# Reading a minibinder interface, replacement by replacement

The target is a helix-turn-helix transcriptional regulator from Alphaproteobacteria, possibly a single domain of it, and the binder is a helical miniprotein of 93 residues.

Target sequence: MTPMQLRLARTALKWGVRELAEASGITANTISRIENGNDAKQSTIQQLRRVLEEHGIEFVETKNSFGVLYDQSIEDEAGNSQTTSVKIEVQKPGKTLR

Starting binder: SLSAAELRALALKKMFYQEVEDIEEALIEASPGEYKKVLKAARKYRRKWKPFAKKDPKHFEEFYNDLKALIKIIAKKIRAAGEDPGEDEEEED

Every structure and binding effect described here is computed, and however plausible, none has been measured.

The starting design meets the target with helices 1 and 3. On helix 1, Tyr17 packs against and hydrogen-bonds to target Arg33, while Glu21, Asp22 and Glu25 gather around target Lys41, the last two forming salt bridges. Glu25 also hydrogen-bonds to target Ser43. Binder Glu24 lies against target Ile26, Thr27 and Thr30, hydrogen-bonding to both threonines, and binder Ile28 rests on target Ile26 and Gln47.

On helix 3, Phe63 contacts target Asn29, Asp66 and Leu70 flank target Thr27, and Ile73 and Lys76 meet target Glu22, the lysine through a salt bridge. Each mutant is built on and compared with the best design so far, called the reference.

## Mutant 1

Tyr17Glu + Leu70Ser is expected to hurt binding badly. No reliable placement on the target emerges. The binder gives up an aromatic ring against target Arg33 and a hydrophobic side chain against target Thr27. Glutamate could in principle pair with arginine, but that possibility does not rescue this combination.

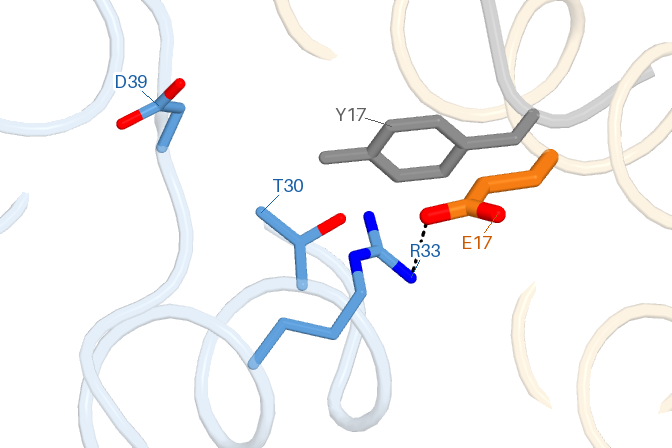
Tyr17Glu near target Thr30, Arg33 and Asp39, with the old side chain gray, the new one orange and target residues blue. Here and below, any dashes link polar atoms that lie close in one sampled model; the text follows the consensus of the predictions, so the two can differ.

## Mutant 2

Val20Gln + Glu24Leu, both on helix 1, is also expected to hurt severely. The binding mode becomes uncertain. Binder Val20 only grazes target Thr27, whereas Glu24 accepts hydrogen bonds from the Thr27 backbone and from Thr27 and Thr30 themselves. A leucine side chain cannot do this, making it the likelier culprit.

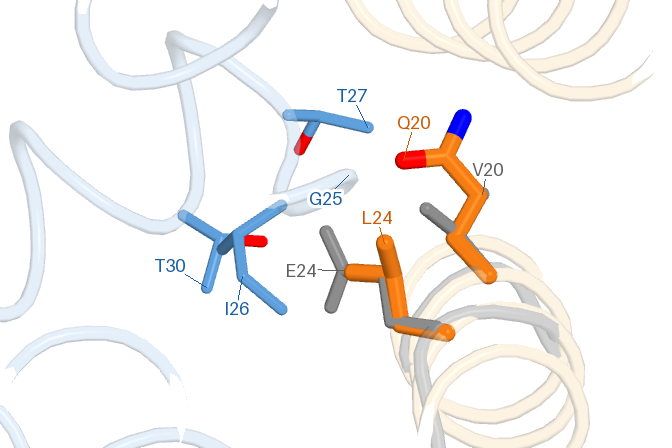
Val20Gln + Glu24Leu, overlaid on the reference pose, beside target Gly25, Ile26, Thr27 and Thr30.

## Mutant 3

Lys50Arg + Ile78Val is expected to help, and the mutant becomes the reference. These conservative replacements, on helices 2 and 3, make no lasting contact with the target before or after. Binder Glu24 even loses its packing against target Thr27, though it keeps the hydrogen bonds. The contacts do not explain the gain.

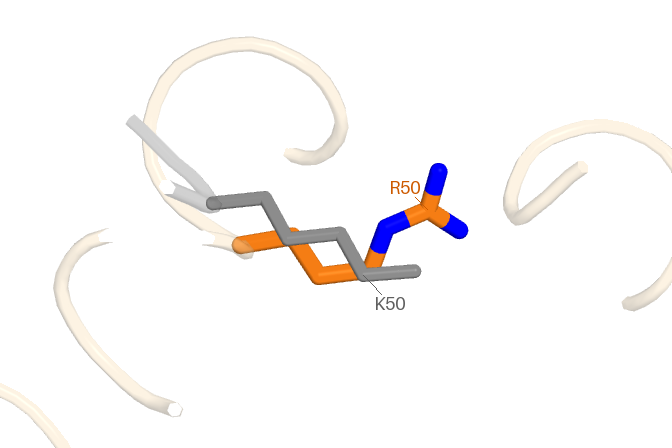
Lys50Arg, with no target residue near enough to be drawn.

## Mutant 4

A large setback is expected from Tyr17Lys + Ile73Val + Lys76Arg. Binder Lys17 still lies against target Arg33, but brings a like charge close to it. Val73 keeps contact with target Glu22 while losing Gly25, and Arg76 only brushes Glu22 where lysine formed a salt bridge. Repulsion and looser contacts probably outweigh a new salt bridge from binder Glu21 to target Arg33.

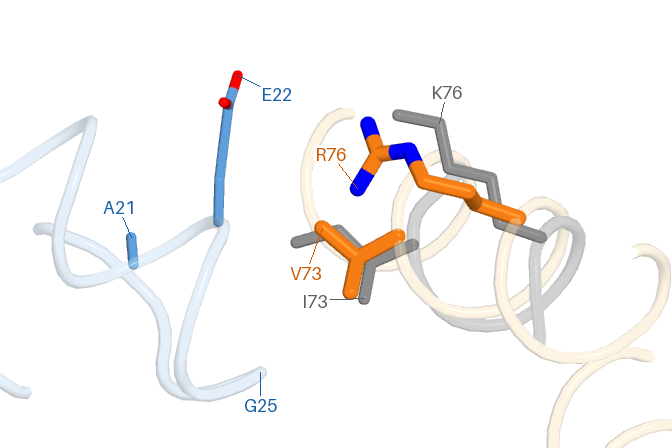
Ile73Val and Lys76Arg beside target Ala21, Glu22 and Gly25.

## Mutant 5

Glu24Ile + Phe63Tyr + Asp66Ser is expected to hurt greatly. The complex has no dependable pose. Once again a nonpolar side chain displaces the binder carboxylate that engages target Thr27 and Thr30. Serine may also be too short to reproduce the hydrogen bond that Asp66 makes in the reference to the backbone of target Asn29, beside which Phe63 packs.

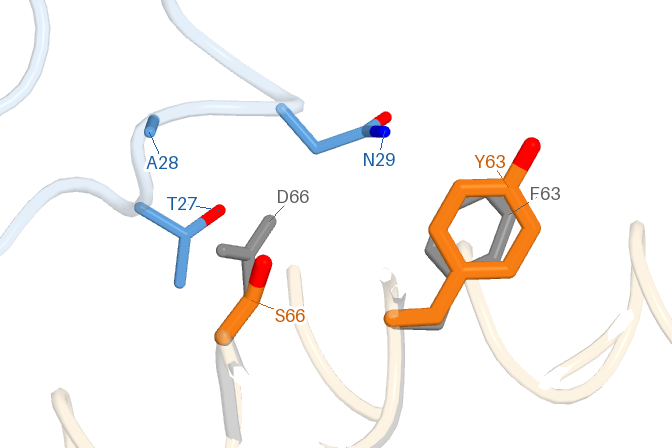
Phe63Tyr and Asp66Ser, overlaid on the reference pose, near target Thr27, Ala28 and Asn29.

## Mutant 6

With Asp22Gly + Ile28Tyr + Lys55Met, binding is expected to suffer heavily. The binder finds no convincing position. Glycine removes a salt bridge to target Lys41 and may destabilize helix 1, while tyrosine may crowd the spot where isoleucine fits against target Ile26 and Gln47. Binder Lys55, on helix 2, has no regular target contact to lose.

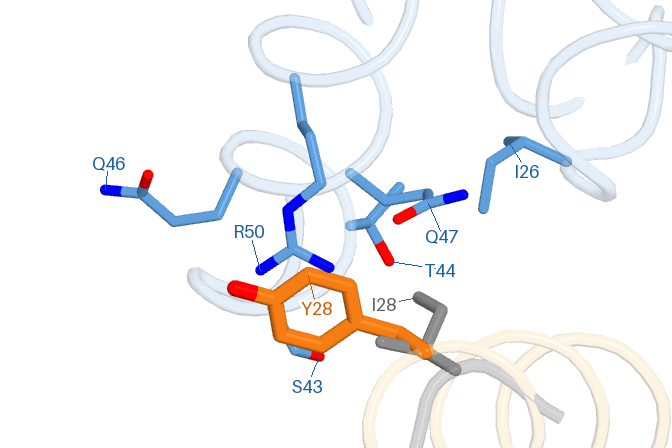
Ile28Tyr among target Ile26, Ser43, Thr44, Gln47 and Arg50.

## Mutant 7

Glu21Asp + Glu25Ile + Lys76Tyr is expected to do serious harm. Binder Ile25 still touches target Lys41, but cannot make the salt bridge or the hydrogen bond to target Ser43. Binder Asp22 loses its bridge to Lys41 too, and neither Asp21 nor Tyr76 holds a target contact, so the pairing with target Glu22 also goes. Packing alone seems a poor substitute for these charge pairs.

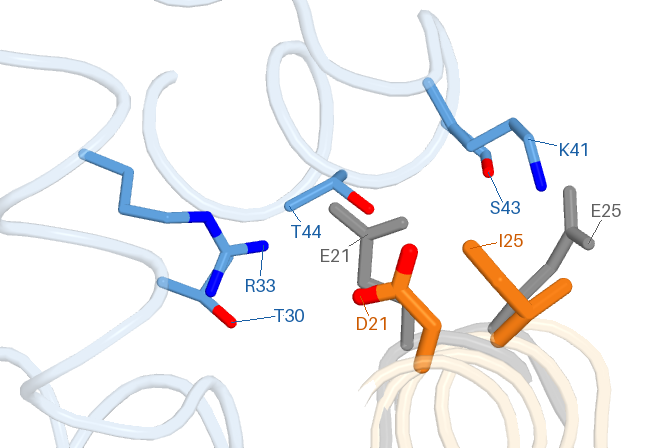
Glu21Asp and Glu25Ile near target Thr30, Arg33, Lys41 and Ser43.

## Mutant 8

Tyr17Val + Glu25Pro + Ile28Lys is expected to hurt sharply. No trustworthy complex results. All the replacements fall on the binding face of helix 1. Valine offers little reach toward target Arg33, proline removes the acid facing target Lys41 and tends to break helices, and lysine puts a charge against target Ile26. Any of them could be responsible.

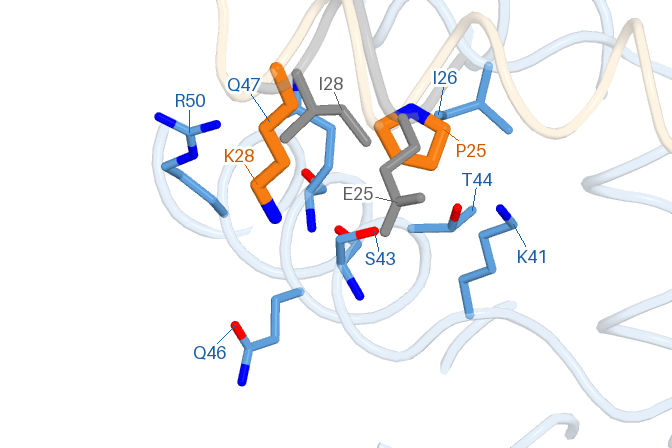
Glu25Pro and Ile28Lys, overlaid on the reference pose, near target Ile26, Lys41, Ser43 and Gln47.

## Mutant 9

The expected effect of Glu25Asp + Glu29Asp + Phe63Ile is a large loss. Binder Asp25 preserves the salt bridge to target Lys41 and the hydrogen bond to Ser43, but no longer packs along the lysine. Position 29 of the binder stays off the interface. Around target Asn29, binder Ile63 loses contact and Asp66 loses its hydrogen bond. Keeping the charges is apparently not enough when the fit changes.

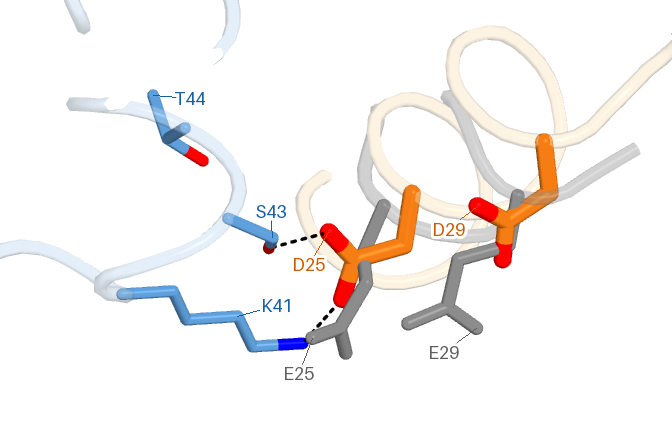
Glu25Asp and Glu29Asp with target Lys41, Ser43 and Thr44.

## Mutant 10

Phe63Tyr + Asp66Asn + Leu70Glu, all on helix 3, is expected to hurt considerably. Binder Tyr63 only skims target Asn29. Asn66 packs against that residue but gives up the backbone hydrogen bond and the contact with target Thr27. Glu70 keeps Thr27 but loses target Gly25. A carboxylate may suit position 66, where it accepts a hydrogen bond, better than position 70, where the job is packing.

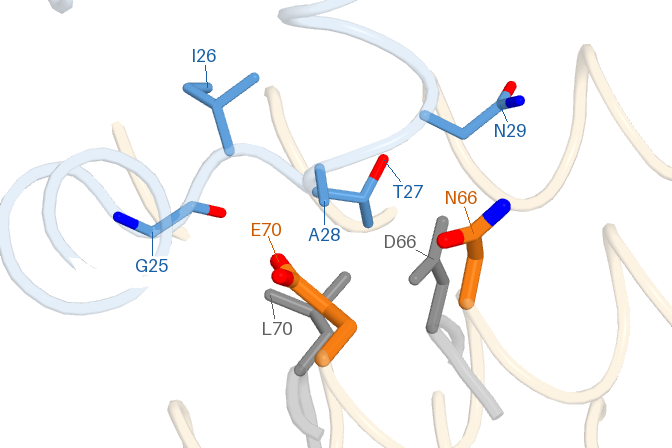
Asp66Asn and Leu70Glu along the target stretch from Gly25 to Asn29.

## Mutant 11

Tyr17Leu + Glu25Asp + Phe63Ile is expected to hurt by a wide margin. Binder Leu17 scarcely reaches target Arg33, and Ile63 again leaves target Asn29. This time Asp25 retains only its hydrogen bond to target Ser43, without the bridge to Lys41. Aspartate, a methylene shorter than glutamate, seems less able to serve both partners reliably.

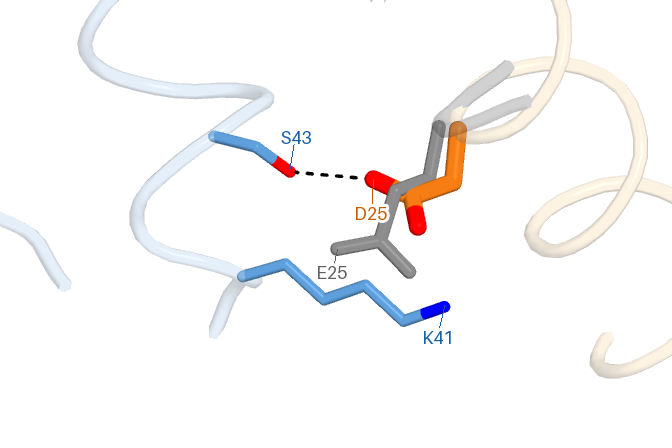
Glu25Asp beside target Lys41 and Ser43.

## Mutant 12

Leu7Lys + Phe16Ile is expected to leave binding about unchanged, and is not carried forward. Both positions lie on helix 1 without sustained target contact. Binder Glu21 gains a salt bridge to target Arg33 and Glu25 packs against target Ser43, a reminder that extra modelled contacts need not mean a better design.

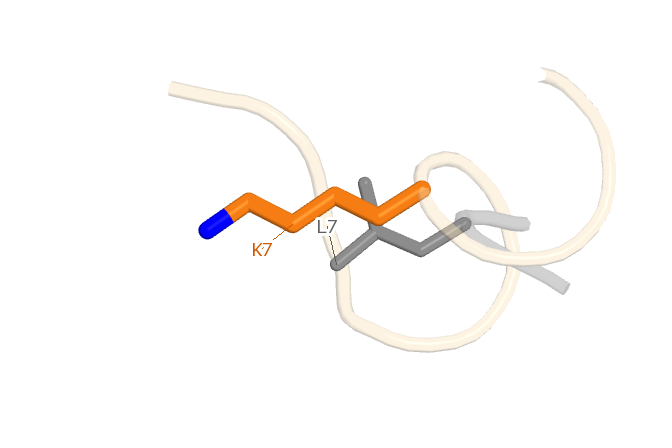
Leu7Lys, too far from the target for any of its residues to appear.

## Mutant 13

Severe harm is expected from Tyr17Glu + Glu21His + Ile73Arg. The binder's placement is left in doubt. Glu17 and Arg73 look complementary to target Arg33 and Glu22, but they displace side chains that pack against those very residues. Histidine meanwhile removes an acid that lightly touches target Thr30 and Lys41. Matching charges on paper does not guarantee a fit.

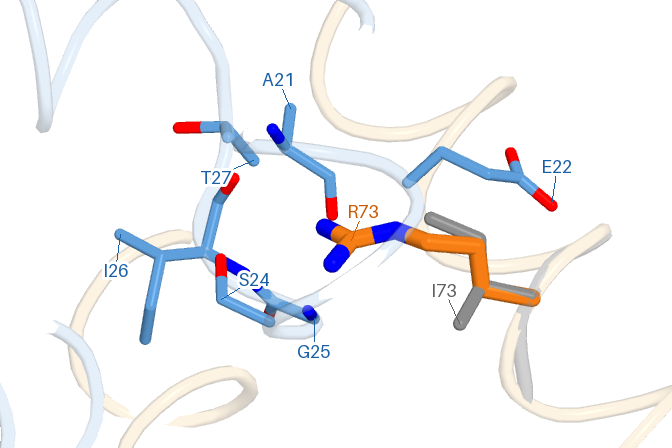
Ile73Arg, overlaid on the reference pose, near target Ala21, Glu22, Gly25 and Thr27.

## Mutant 14

Tyr17Leu + Phe63Tyr + Asn65Leu is expected to hurt, though more moderately. Binder Leu17 packs against target Arg33 without the tyrosine's hydrogen bond. Tyr63 leaves target Asn29 and merely grazes Arg33, while position 65 stays clear of the target. The retained packing at position 17 may limit the damage, but the replacements cannot be judged separately.

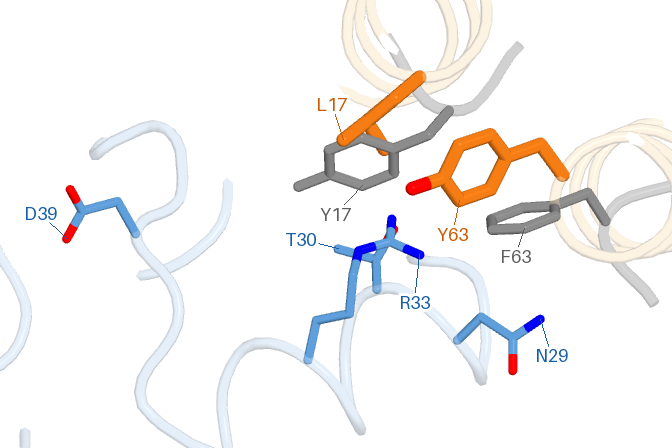
Tyr17Leu and Phe63Tyr near target Asn29, Thr30, Arg33 and Asp39.

## Mutant 15

Tyr17Met + Ala69Phe + Glu83Gly is expected to help, and all of it passes into the new reference. On helix 3, Phe69 reaches target Ala21, Glu22 and Thr27, where alanine made no steady contact. Binder Met17 packs against target Arg33 without a hydrogen bond, and Glu21 gains a salt bridge to that arginine. At target Asn29, binder Glu62 takes over the packing from Phe63, and Asp66 trades its backbone hydrogen bond for another to the same residue. Gly83 sits in a binder loop off the interface. The added aromatic surface is a plausible source of the gain, although it does not arrive alone.

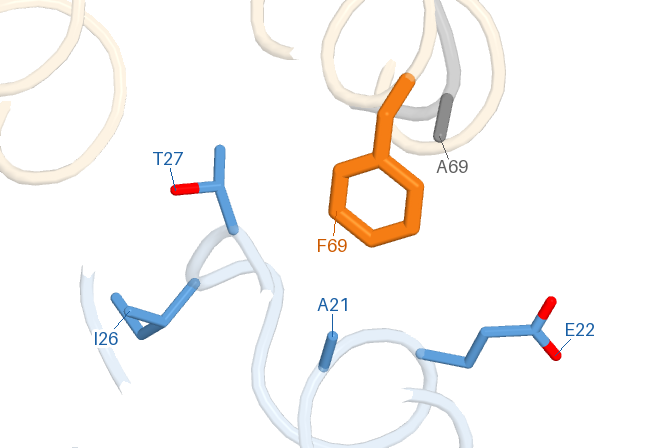
Ala69Phe beside target Ala21, Glu22, Ile26 and Thr27.

## Mutant 16

Phe69Leu + Asp84Glu is expected to hurt substantially. Binder Leu69 loses the ring's contacts with target Ala21, Glu22 and Thr27, and only brushes target Arg18. Since the loop replacement at binder position 84 is conservative and makes no stable target contact, the ring's loss is the probable cause. Hydrophobicity alone seems insufficient here without size and shape.

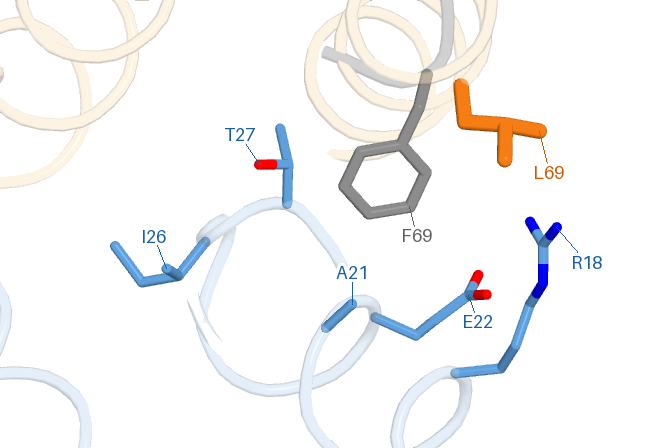
Phe69Leu near target Arg18, Ala21, Glu22 and Thr27.

## Mutant 17

For Ile28Pro + Asp66Glu + Ile73Val, a steep decline is expected. No well-defined pose remains. Proline probably distorts helix 1 where it meets target Ile26 and Gln47. On helix 3, glutamate may overshoot the aspartate's hydrogen bond to target Asn29, and valine offers less surface to target Glu22.

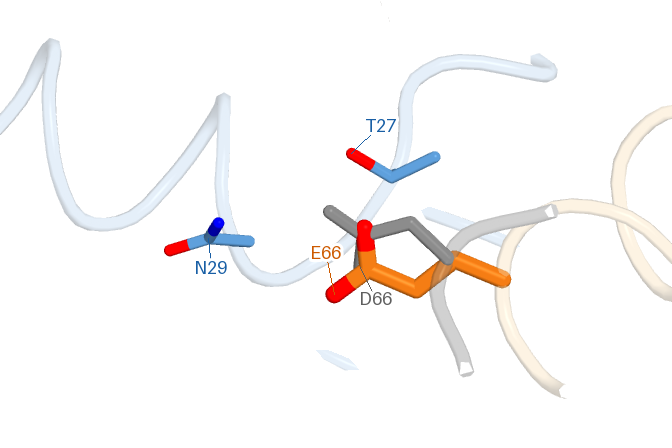
Asp66Glu beside target Thr27 and Asn29.

## Mutant 18

Met17Ala + Glu62Met is expected to hurt, plainly but not drastically. Binder Met62 packs against target Asn29 as the glutamate does, whereas Ala17 cannot reach target Arg33. This suggests that position 17 benefits from a side chain long enough to lie along the arginine, although the lost charge at binder position 62 may contribute.

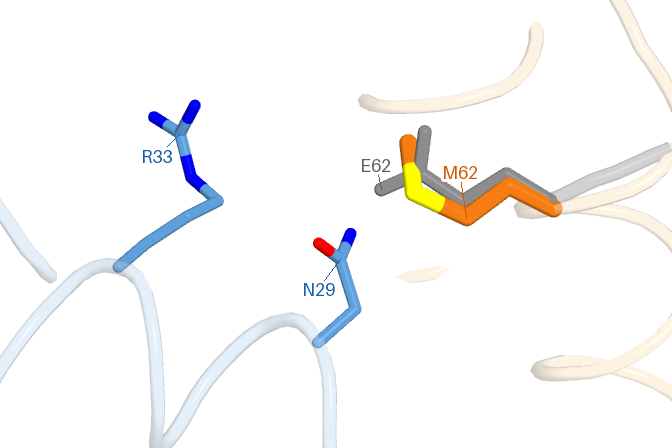
Glu62Met near target Asn29 and Arg33.

## Mutant 19

Glu24Arg + Glu25Asp + Leu27Val is expected to hurt badly. The binder cannot be placed with confidence. Arginine puts a bulky hydrogen-bond donor where target Thr27 and Thr30 had an acceptor, and aspartate shortens the reach to target Lys41 and Ser43. Binder Leu27 has only a glancing contact with target Gly25, so the acidic positions are the stronger suspects.

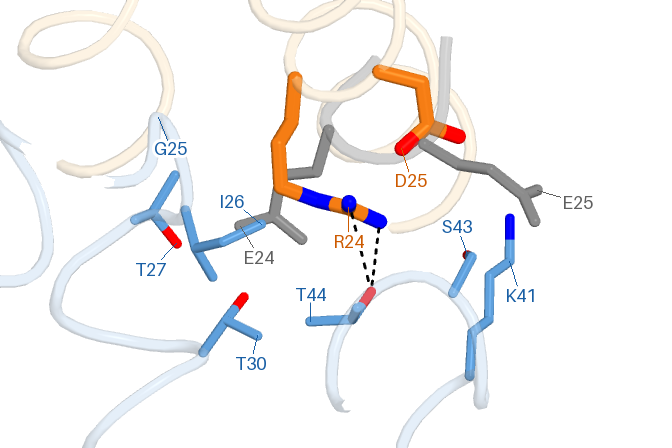
Glu24Arg and Glu25Asp near target Thr27, Thr30, Lys41 and Ser43.

## What this target wants from a binder

The best design is mutant 15, which carries Tyr17Met + Lys50Arg + Ala69Phe + Ile78Val + Glu83Gly and is predicted to bind far better than the start, with a confidently modelled interface.

Final binder: SLSAAELRALALKKMFMQEVEDIEEALIEASPGEYKKVLKAARKYRRKWRPFAKKDPKHFEEFYNDLKFLIKIIAKKVRAAGGDPGEDEEEED

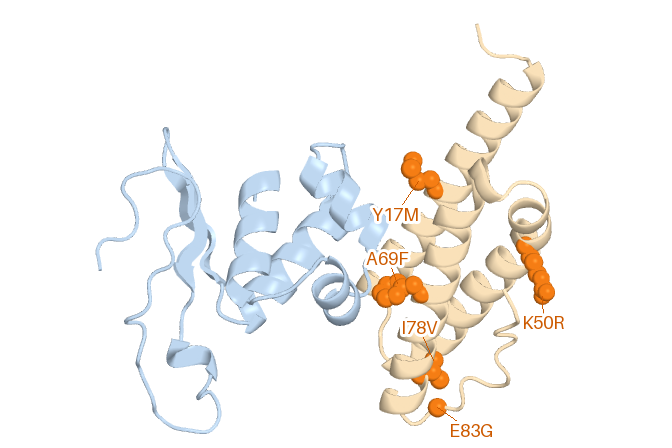
The final complex, with the target pale blue, the binder pale orange and side chains that differ from the start as orange spheres.

On binder helix 1, the predictions favor a cluster of acids. Glu24 hydrogen-bonds to target Thr27 and Thr30, and every mutant that replaces it loses a reliable pose. Glu25 spans target Lys41 and Ser43, Asp22 adds a bridge to Lys41, and Glu21 pairs with target Arg33. Flanking these acids, the favored side chains are a long, uncharged one such as methionine at position 17, against target Arg33, and isoleucine at position 28, against target Ile26 and Gln47.

On binder helix 3, they favor phenylalanine at position 69, covering target Ala21, Glu22 and Thr27, with Leu70 and Ile73 packing alongside. Asp66 supplies a hydrogen bond to target Asn29, supported by packing from position 62.

The predictions argue against removing or shortening the helix 1 glutamates, placing a charge at binder position 17, shrinking the side chains at 17 and 69, and putting proline or glycine into the binding face of helix 1. Because every mutant combines replacements, these preferences are inferences, and the case against any single replacement remains provisional.